# A nanobody against bacterial ribonuclease P protein

The chemical problem at this site on the bacterial ribonuclease P protein component was its mixed surface. Aromatic and aliphatic side chains from a helix and a sheet lay beside charged groups, so a nanobody had to cover the greasy part without stranding a charge away from water. All structures and binding outcomes here were calculated, not measured.

Target sequence: MVKRQQFLDCYEQGRRYHSKGFILFVLERPVPPDHWRVGLAVSRKVGHAAHRNRVKRLLREFFRLHRASLPGGVDIVAVPKKHLDVPGLTLDTLTRDLEPAIAKIQADQERRSRQEGP

Starting nanobody: QLQLVESGGGLVQAGGSLRLSCTASGSTIIMGWFRQGPGKEREFVASILVALGSTYYVDSVKGRFTISRDNAKNTLYLQMNSLKSEDTAVYYCAAISESYGGVAFHWGKGTRVTVSS

Predicted structure:
């Protein structure tokens, strides 16, 4: 079995970011699009269907509201962690949870752009 | 525990085609194919984001290989066309799944592809 680190290293266009409640996979697309996209990976371990749909709805709303905060040309896959407090999840608590990760994504993309040139 | 079962490997002449399959026993976030040729390190071939359908390829296979997924069957495919001798390898299905407190990484046992001249 290939080590976990080797798998991640072979994912050369992917980066992984953590927040309190989520894991975000950020992948650069090889074909240049003019916007980012987000996919949601919400399993039954989050809870019943109503809880899963609530998490999906809140994530979609968050990403729509923060559309301008992310660079184009990336795909994002958002994965809720097992211990996410779904009953207490609101747009406000979700925003506070995800903002630090979004800031890291922005900072990393800016650094990469400066290293590769304008 | 997620299991990945590959099939579709075999012997094929250069210029020929093969289609690999990988069936997952549960939900996946990202699926892909890696390969290891004789005397070489395992290398990335292609991947697909399950939620978005976006695909990614190593340069050496672009235009020849196509990764796809049948969501209803939970099955990943790799269509390999215009095969070359350097494509000879054991091909491994790989997946990232959701796990307690994070994600888990899974590998299949591999399926052998031999391209003869």
């Amino acid at each position: 079995m290939v080590k976990r680190q080797q798998f991640l290293d072979c994912y050369e266009q992917g980066r992984r970011y953590h927040s309190k409640g989520f894991i975000l996979f950020v992948l650069e697309r090889p074909v240049p699009p003019d916007h980012w996209r987000v996919g949601l990976a919400v399993s039954r371990k989050v809870g019943h269907a109503a809880h899963r749909n609530r998490v999906k709805r809140l994530l979609r709303e968050f990403f729509r509201l923060h559309r301008a905060s992310l660079p184009g040309g990336v795909d994002i896959v958002a994965v809720p962690k097992k211990h996410l407090d779904v009953p207490g999840l609101t747009l406000d608590t979700l925003t506070r949870d995800l903002e630090p990760a979004i800031a890291k994504i922005q900072a990393d993309q800016e650094r990469r752009s400066r290293q590769e040139g304008p | 525990q997620l299991q990945l079962v590959e099939s579709g490997g075999g012997l094929v002449q250069a210029g020929g085609s093969l289609r690999l399959s990988c069936t997952a026993s549960g939900s996946t976030i990202i699926m892909g194919w890696f390969r290891q040729g004789p005397g070489k390190e395992r290398e990335f071939v292609a991947s697909i984001l399950v939620a978005l359908g976006s695909t990614y390829y190593v340069d050496s296979v672009k235009g020849r290989f196509t990764i796809s997924r049948d969501n209803a069957k939970n099955t990943l495919y790799l269509q390999m066309n215009s095969l070359k001798s350097e494509d000879t390898a054991v091909y491994y299905c790989a997946a990232i799944s959701e796990s307690y407190g994070g994600v888990a990484f899974h590998w299949g046992k591999g399926t052998r592809v031999t391209v003869s001249s």

Residues are numbered sequentially along each chain, not by an antibody scheme. Each variant was made from the incumbent, the best design up to that point, and its changes were carried forward only where stated.

## F105W

Binder F105, which lay against target R4, F7 and L8, became tryptophan. With F105W, the design ranked far below the incumbent as a predicted binder. No reliable pose emerged; the larger indole may have been too bulky beside the target helix.

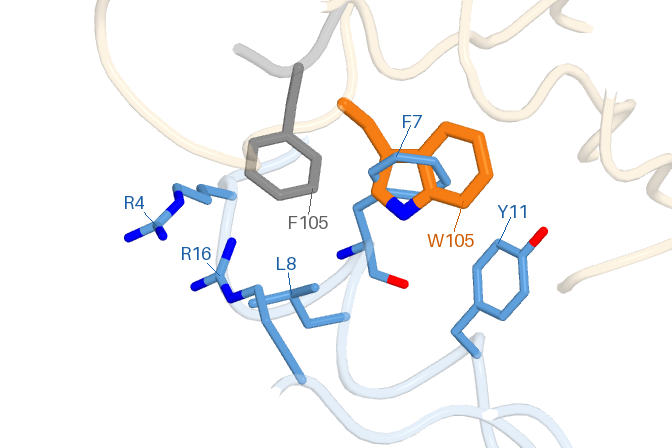
F105W overlaid on the earlier pose, with the old side chain gray, the new one orange, and target R4, F7, L8, Y11 and R16 blue. Dashes in these pictures mark polar contacts in a single prediction; the text goes by what most predictions agree on, which may be fewer bonds.

## E98S and V103S

Serine replaced both binder E98, which hydrogen-bonded to target S43 and touched V79, and binder V103, which rested on target F25. For this pair, predicted binding was much lower. The nanobody could not be placed with confidence. Losing either the glutamate's reach or the valine's nonpolar surface could have been responsible.

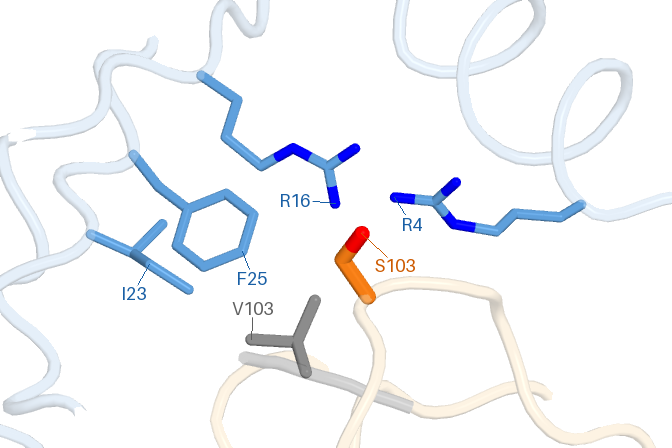
V103S overlaid on the earlier pose, near target R4, R16, I23 and F25.

## S99E

Binder S99, which only grazed target K45, became glutamate. Modelled binding held about steady, and the incumbent stayed. The glutamate also just brushed the lysine, suggesting that an opposite charge nearby added little without close pairing.

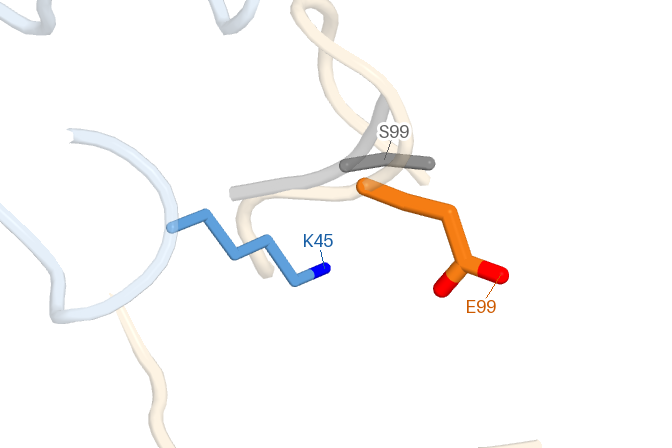
S99E beside target K45.

## L49D and Y100K

Binder L49, seated on target L27, D75 and V77, became aspartate, while binder Y100, against target K82, became lysine. The variant ranked far below the incumbent in predicted binding and had no dependable pose. Each change put like charges near one another, so repulsion was plausible at either position, as was lost packing.

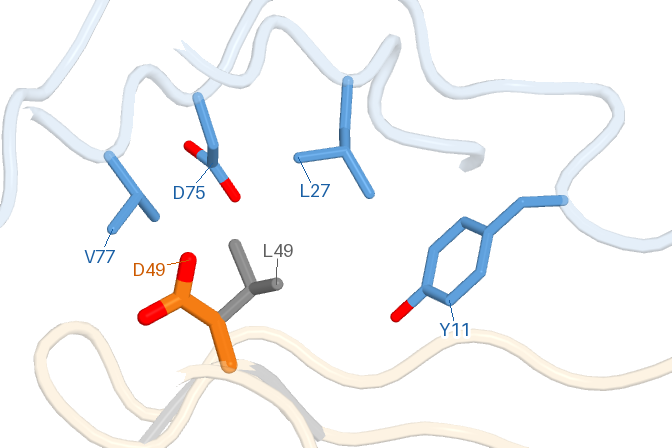
L49D overlaid on the earlier pose, near target Y11, L27, D75 and V77.

## I96P

Proline replaced binder I96, which had packed against target F7 and F25. For I96P, computed binding was much lower, and the pose was uncertain. Proline reaches less far and restricts the backbone, so it probably compromised both the aromatic contacts and the shape of the following binder loop.

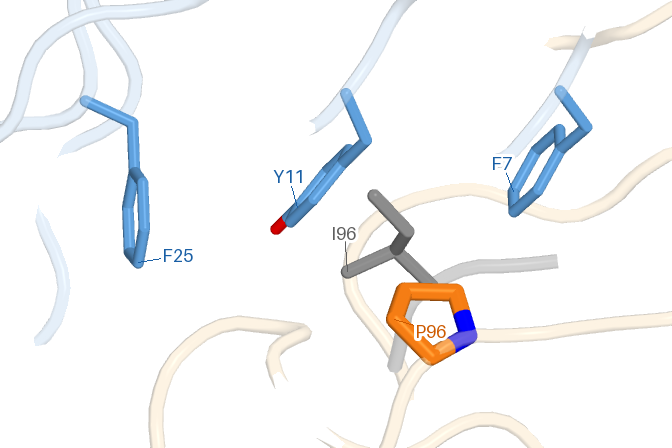
I96P with target F7, Y11 and F25.

## A51T and S54E

Binder A51, against target G39, became threonine, and binder S54, hydrogen-bonded to target R37 and D75, became glutamate. Predicted binding deteriorated relative to the incumbent, leaving no trustworthy contacts to inspect. Threonine may have crowded the target strand, or glutamate may have repelled the aspartate that the serine had bonded to.

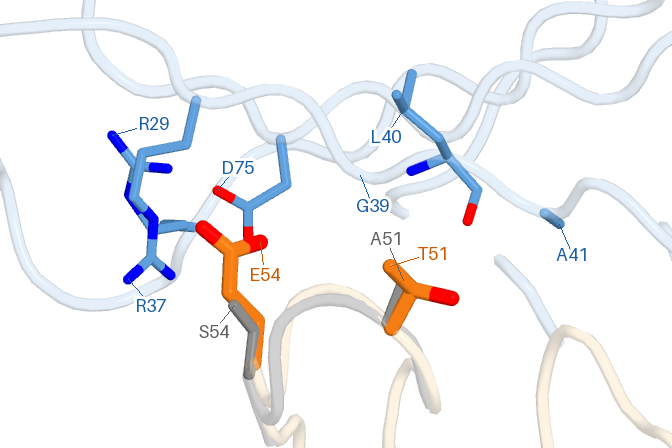
A51T and S54E overlaid on the earlier pose, near target R37, G39, A41 and D75.

## L49R

Binder L49 alone was changed to arginine, at its contact with target L27, D75 and V77. With L49R, the predicted binder ranked far below the incumbent. No convincing complex was found. Since both charges had now fared poorly here, albeit aspartate with a second change, I suspect that leucine's nonpolar fit mattered more than any possible salt bridge.

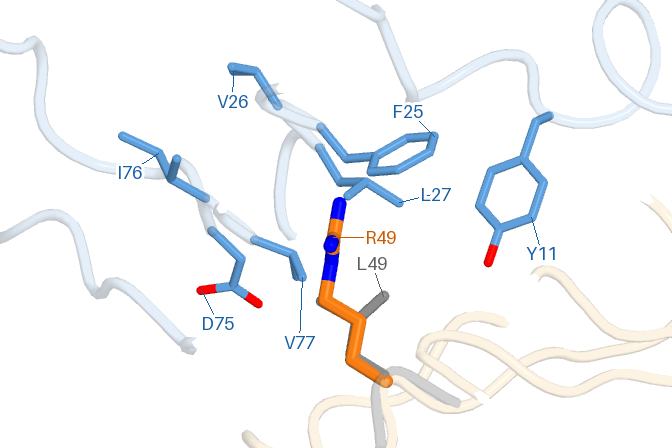
L49R overlaid on the earlier pose, near target F25, L27, D75 and V77.

## S47F

Binder S47, a small polar residue against target Y11, became phenylalanine. For S47F, predicted binding was higher, and this variant became the incumbent. The ring kept the contact with target Y11 and also reached L27, probably covering hydrophobic surface that serine had left open.

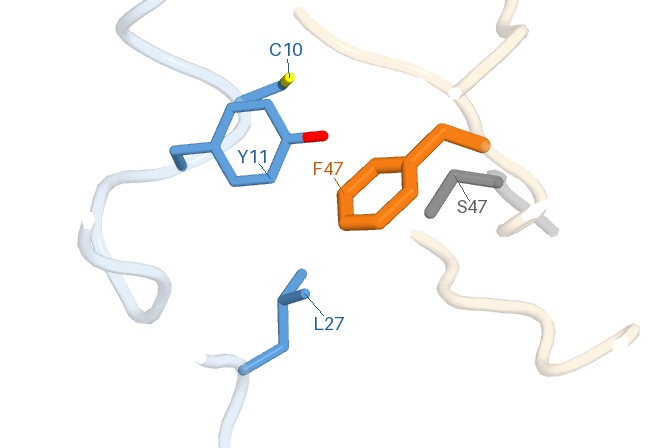
S47F with target C10, Y11 and L27.

## I30V and V103P

Binder I30, now resting on target F25, was shortened to valine, and binder V103, on target I23 and F25, became proline. Modelled binding deteriorated sharply, with no reliable pose. Both changes could have loosened the packing around that target ring, and proline might also have distorted the binder loop.

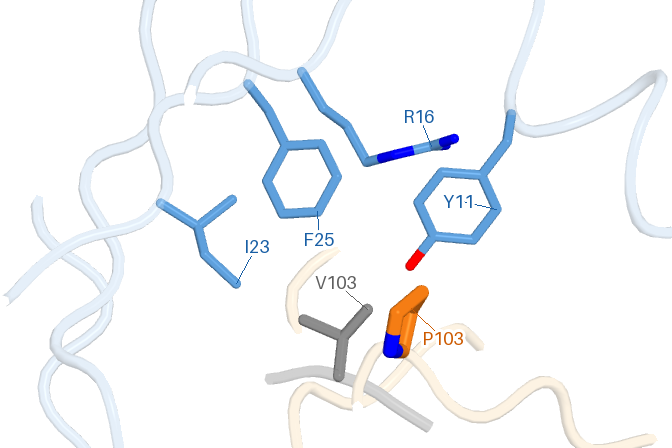
V103P with target Y11, R16, I23 and F25.

## L52G and F105P

Glycine replaced binder L52, which lay along target V38, G39 and D75, and proline replaced binder F105, still against target R4, F7 and L8. The variant fell far below the incumbent in predicted binding and could not be confidently positioned. It had less nonpolar surface and altered backbone freedom at both sites, so the cause could not be assigned to either.

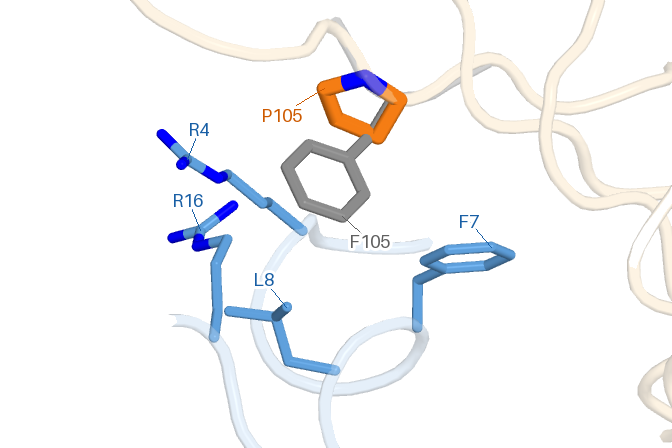
F105P overlaid on the earlier pose, near target R4, F7, L8 and R16.

## I29L

Binder I29, in contact with target F25 and V79, became its isomer leucine. For I29L, computed binding was much lower. There was no dependable pose to explain so large an effect. Moving the branch point may have spoiled a close fit or changed the loop's preferred conformation.

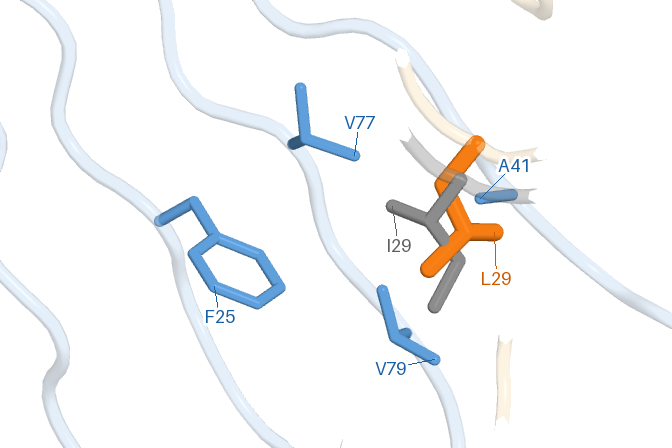
I29L with target F25, A41, V77 and V79.

## F47W

Binder F47, against target Y11 and L27, was enlarged to tryptophan. Predicted binding deteriorated greatly, and the geometry of the complex was uncertain. Phenylalanine had now outperformed both serine and tryptophan, suggesting a space that suited a single ring but could not take a fused one.

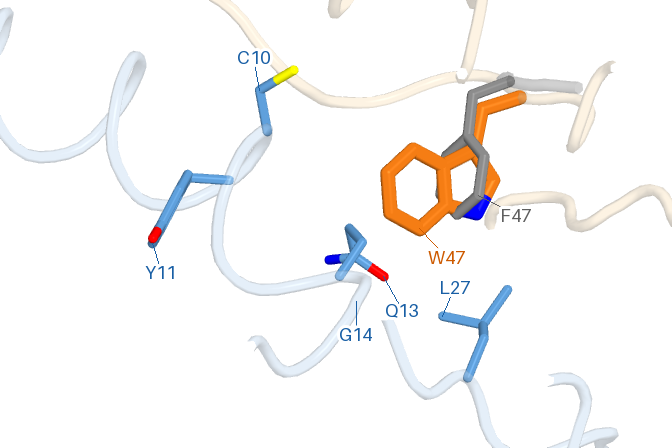
F47W with target C10, Y11, Q13, G14 and L27.

## A94I

Binder A94, whose methyl group met target F7, became isoleucine. With A94I, the design ranked below the incumbent as a predicted binder. The isoleucine only skimmed target C10, and the pose shifted. Binder F44 and F47 picked up target Q13, and binder Y56 reached target R29, but binder F34 and W107 lost target F7, and binder I29 lost target F25. The added bulk seems to have pushed target F7 out of its seat.

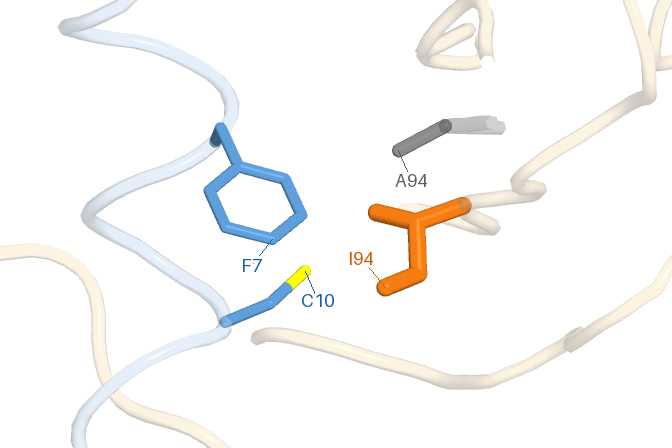
A94I with target F7 and C10.

## F105N

Asparagine replaced binder F105 at its contact with target R4, F7 and L8. For F105N, predicted binding was higher, and the change joined S47F in the incumbent. The asparagine lay against target Y11 instead of the ring's former partners. Together with the tryptophan result, this suggested that a smaller side chain fitted more easily, although the contacts alone did not explain the gain.

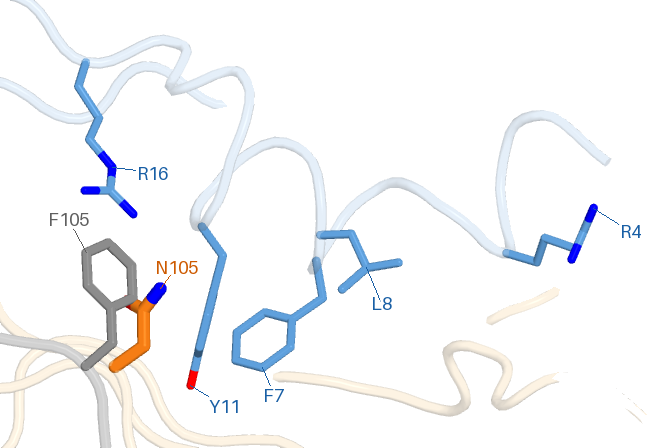
F105N with target R4, F7, L8, Y11 and R16.

## L52H and G102Y

Binder L52, lying across target R37, V38, G39 and D75, became histidine, and binder G102, scarcely touching target I23, became tyrosine. Modelled binding deteriorated steeply, and no credible pose remained. The polar imidazole may have been a poor substitute for leucine, or the loop may have needed glycine's small size and flexibility.

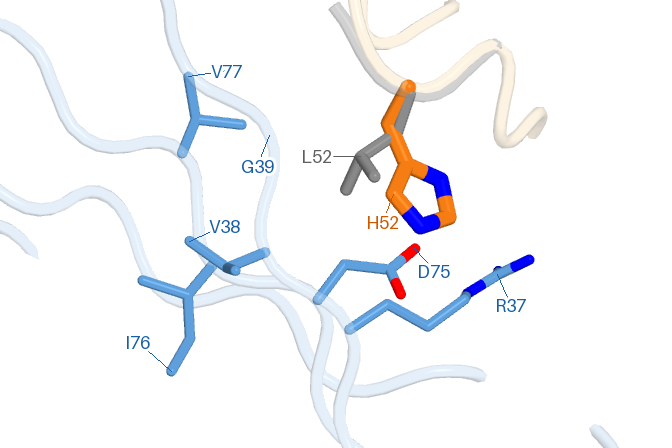
L52H overlaid on the earlier pose, near target R37, V38, G39 and D75.

## G32R

Binder G32, in marginal contact with target F7, became arginine. This variant ranked far below the incumbent in predicted binding. Its placement was unresolved, but a long, charged side chain probably found neither room nor a countercharge against this largely nonpolar face of the helix.

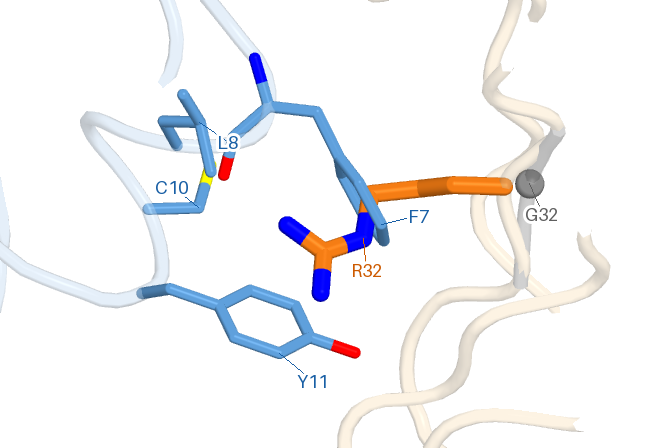
G32R overlaid on the earlier pose, near target F7, L8, C10 and Y11.

## S99G and N105L

Binder S99, still grazing target K45, became glycine, and binder N105, against target Y11, became leucine. For this pair, predicted binding was much higher, and both changes entered the incumbent.

Binder L105 met both F7 and Y11 of the target, while binder G99 made no consistent contact. The pose shifted, bringing binder I30 onto target C10, binder F44 onto target Q5 and binder F47 onto target Q6, while binder I29 left target A41. Leucine is shaped much like asparagine but is nonpolar, which plausibly suited the aromatic rings without restoring phenylalanine's bulk. Glycine may have let the loop adjust. Neither change was tested alone, so the gain belonged to the pair.

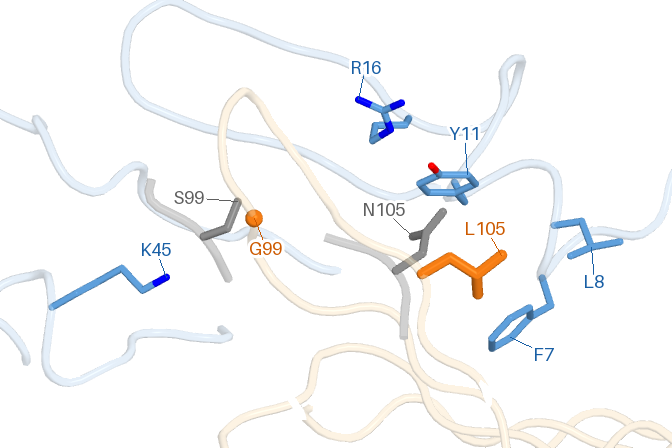
N105L and S99G with target F7, L8, Y11, R16 and K45.

## I96F

Binder I96, now nestled against target F7, C10 and Y11, became phenylalanine. Predicted binding deteriorated severely. The ring kept the same partners, and binder E98 gained a backbone hydrogen bond to target K45, but binder I30 lost target C10, and binder V103 lost target Y11 and R16. The larger side chain apparently held its place at its neighbours' expense.

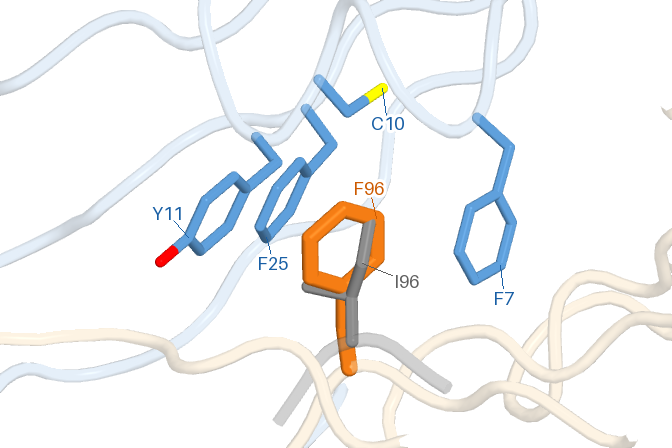
I96F with target F7, C10, Y11 and F25.

## The final design

The best design carried S47F, S99G and F105L, the last reached by way of asparagine. It ranked far above the start in predicted binding, and its interface was modelled with confidence.

Final sequence: QLQLVESGGGLVQAGGSLRLSCTASGSTIIMGWFRQGPGKEREFVAFILVALGSTYYVDSVKGRFTISRDNAKNTLYLQMNSLKSEDTAVYYCAAISEGYGGVALHWGKGTRVTVSS

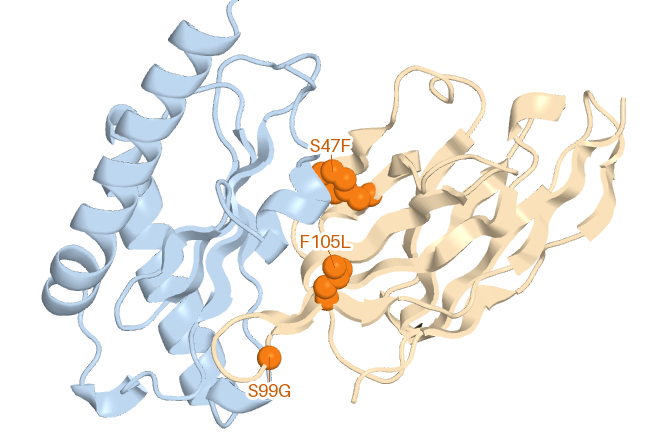
The final complex, with the target pale blue, the binder pale orange and the side chains that differ from the start as orange spheres.

## What this target wants from a binder

The predictions favored closely sized nonpolar side chains over target F7, C10 and Y11 on the helix and F25, L27, V77 and V79 on the sheet. Binder I29, I30, F34, F47, L49, A94, I96, V103 and L105 supplied that cover. Single changes supported phenylalanine at binder position 47, leucine at 49, a small residue at 94 and isoleucine at 29 and 96. Position 105 did best with a medium-sized side chain, particularly leucine accompanied by glycine at 99.

Beside this patch, binder A51 and L52 lay against the target strand around G39, binder S54 hydrogen-bonded to target R37 and D75, and binder Y56 also bonded to target D75. The predictions favored keeping this arrangement and its neutral hydroxyls, although the evidence came from paired changes and binder Y56 was never varied.

They disfavored charge at binder positions 32 and 49, tryptophan at 47 and 105, and extra bulk at 94 and 96. Every variant that introduced proline also fared poorly, though only I96P tested it alone. Hydrophobicity by itself was a weak guide, since even exchanging isoleucine for leucine at 29 brought a large predicted loss.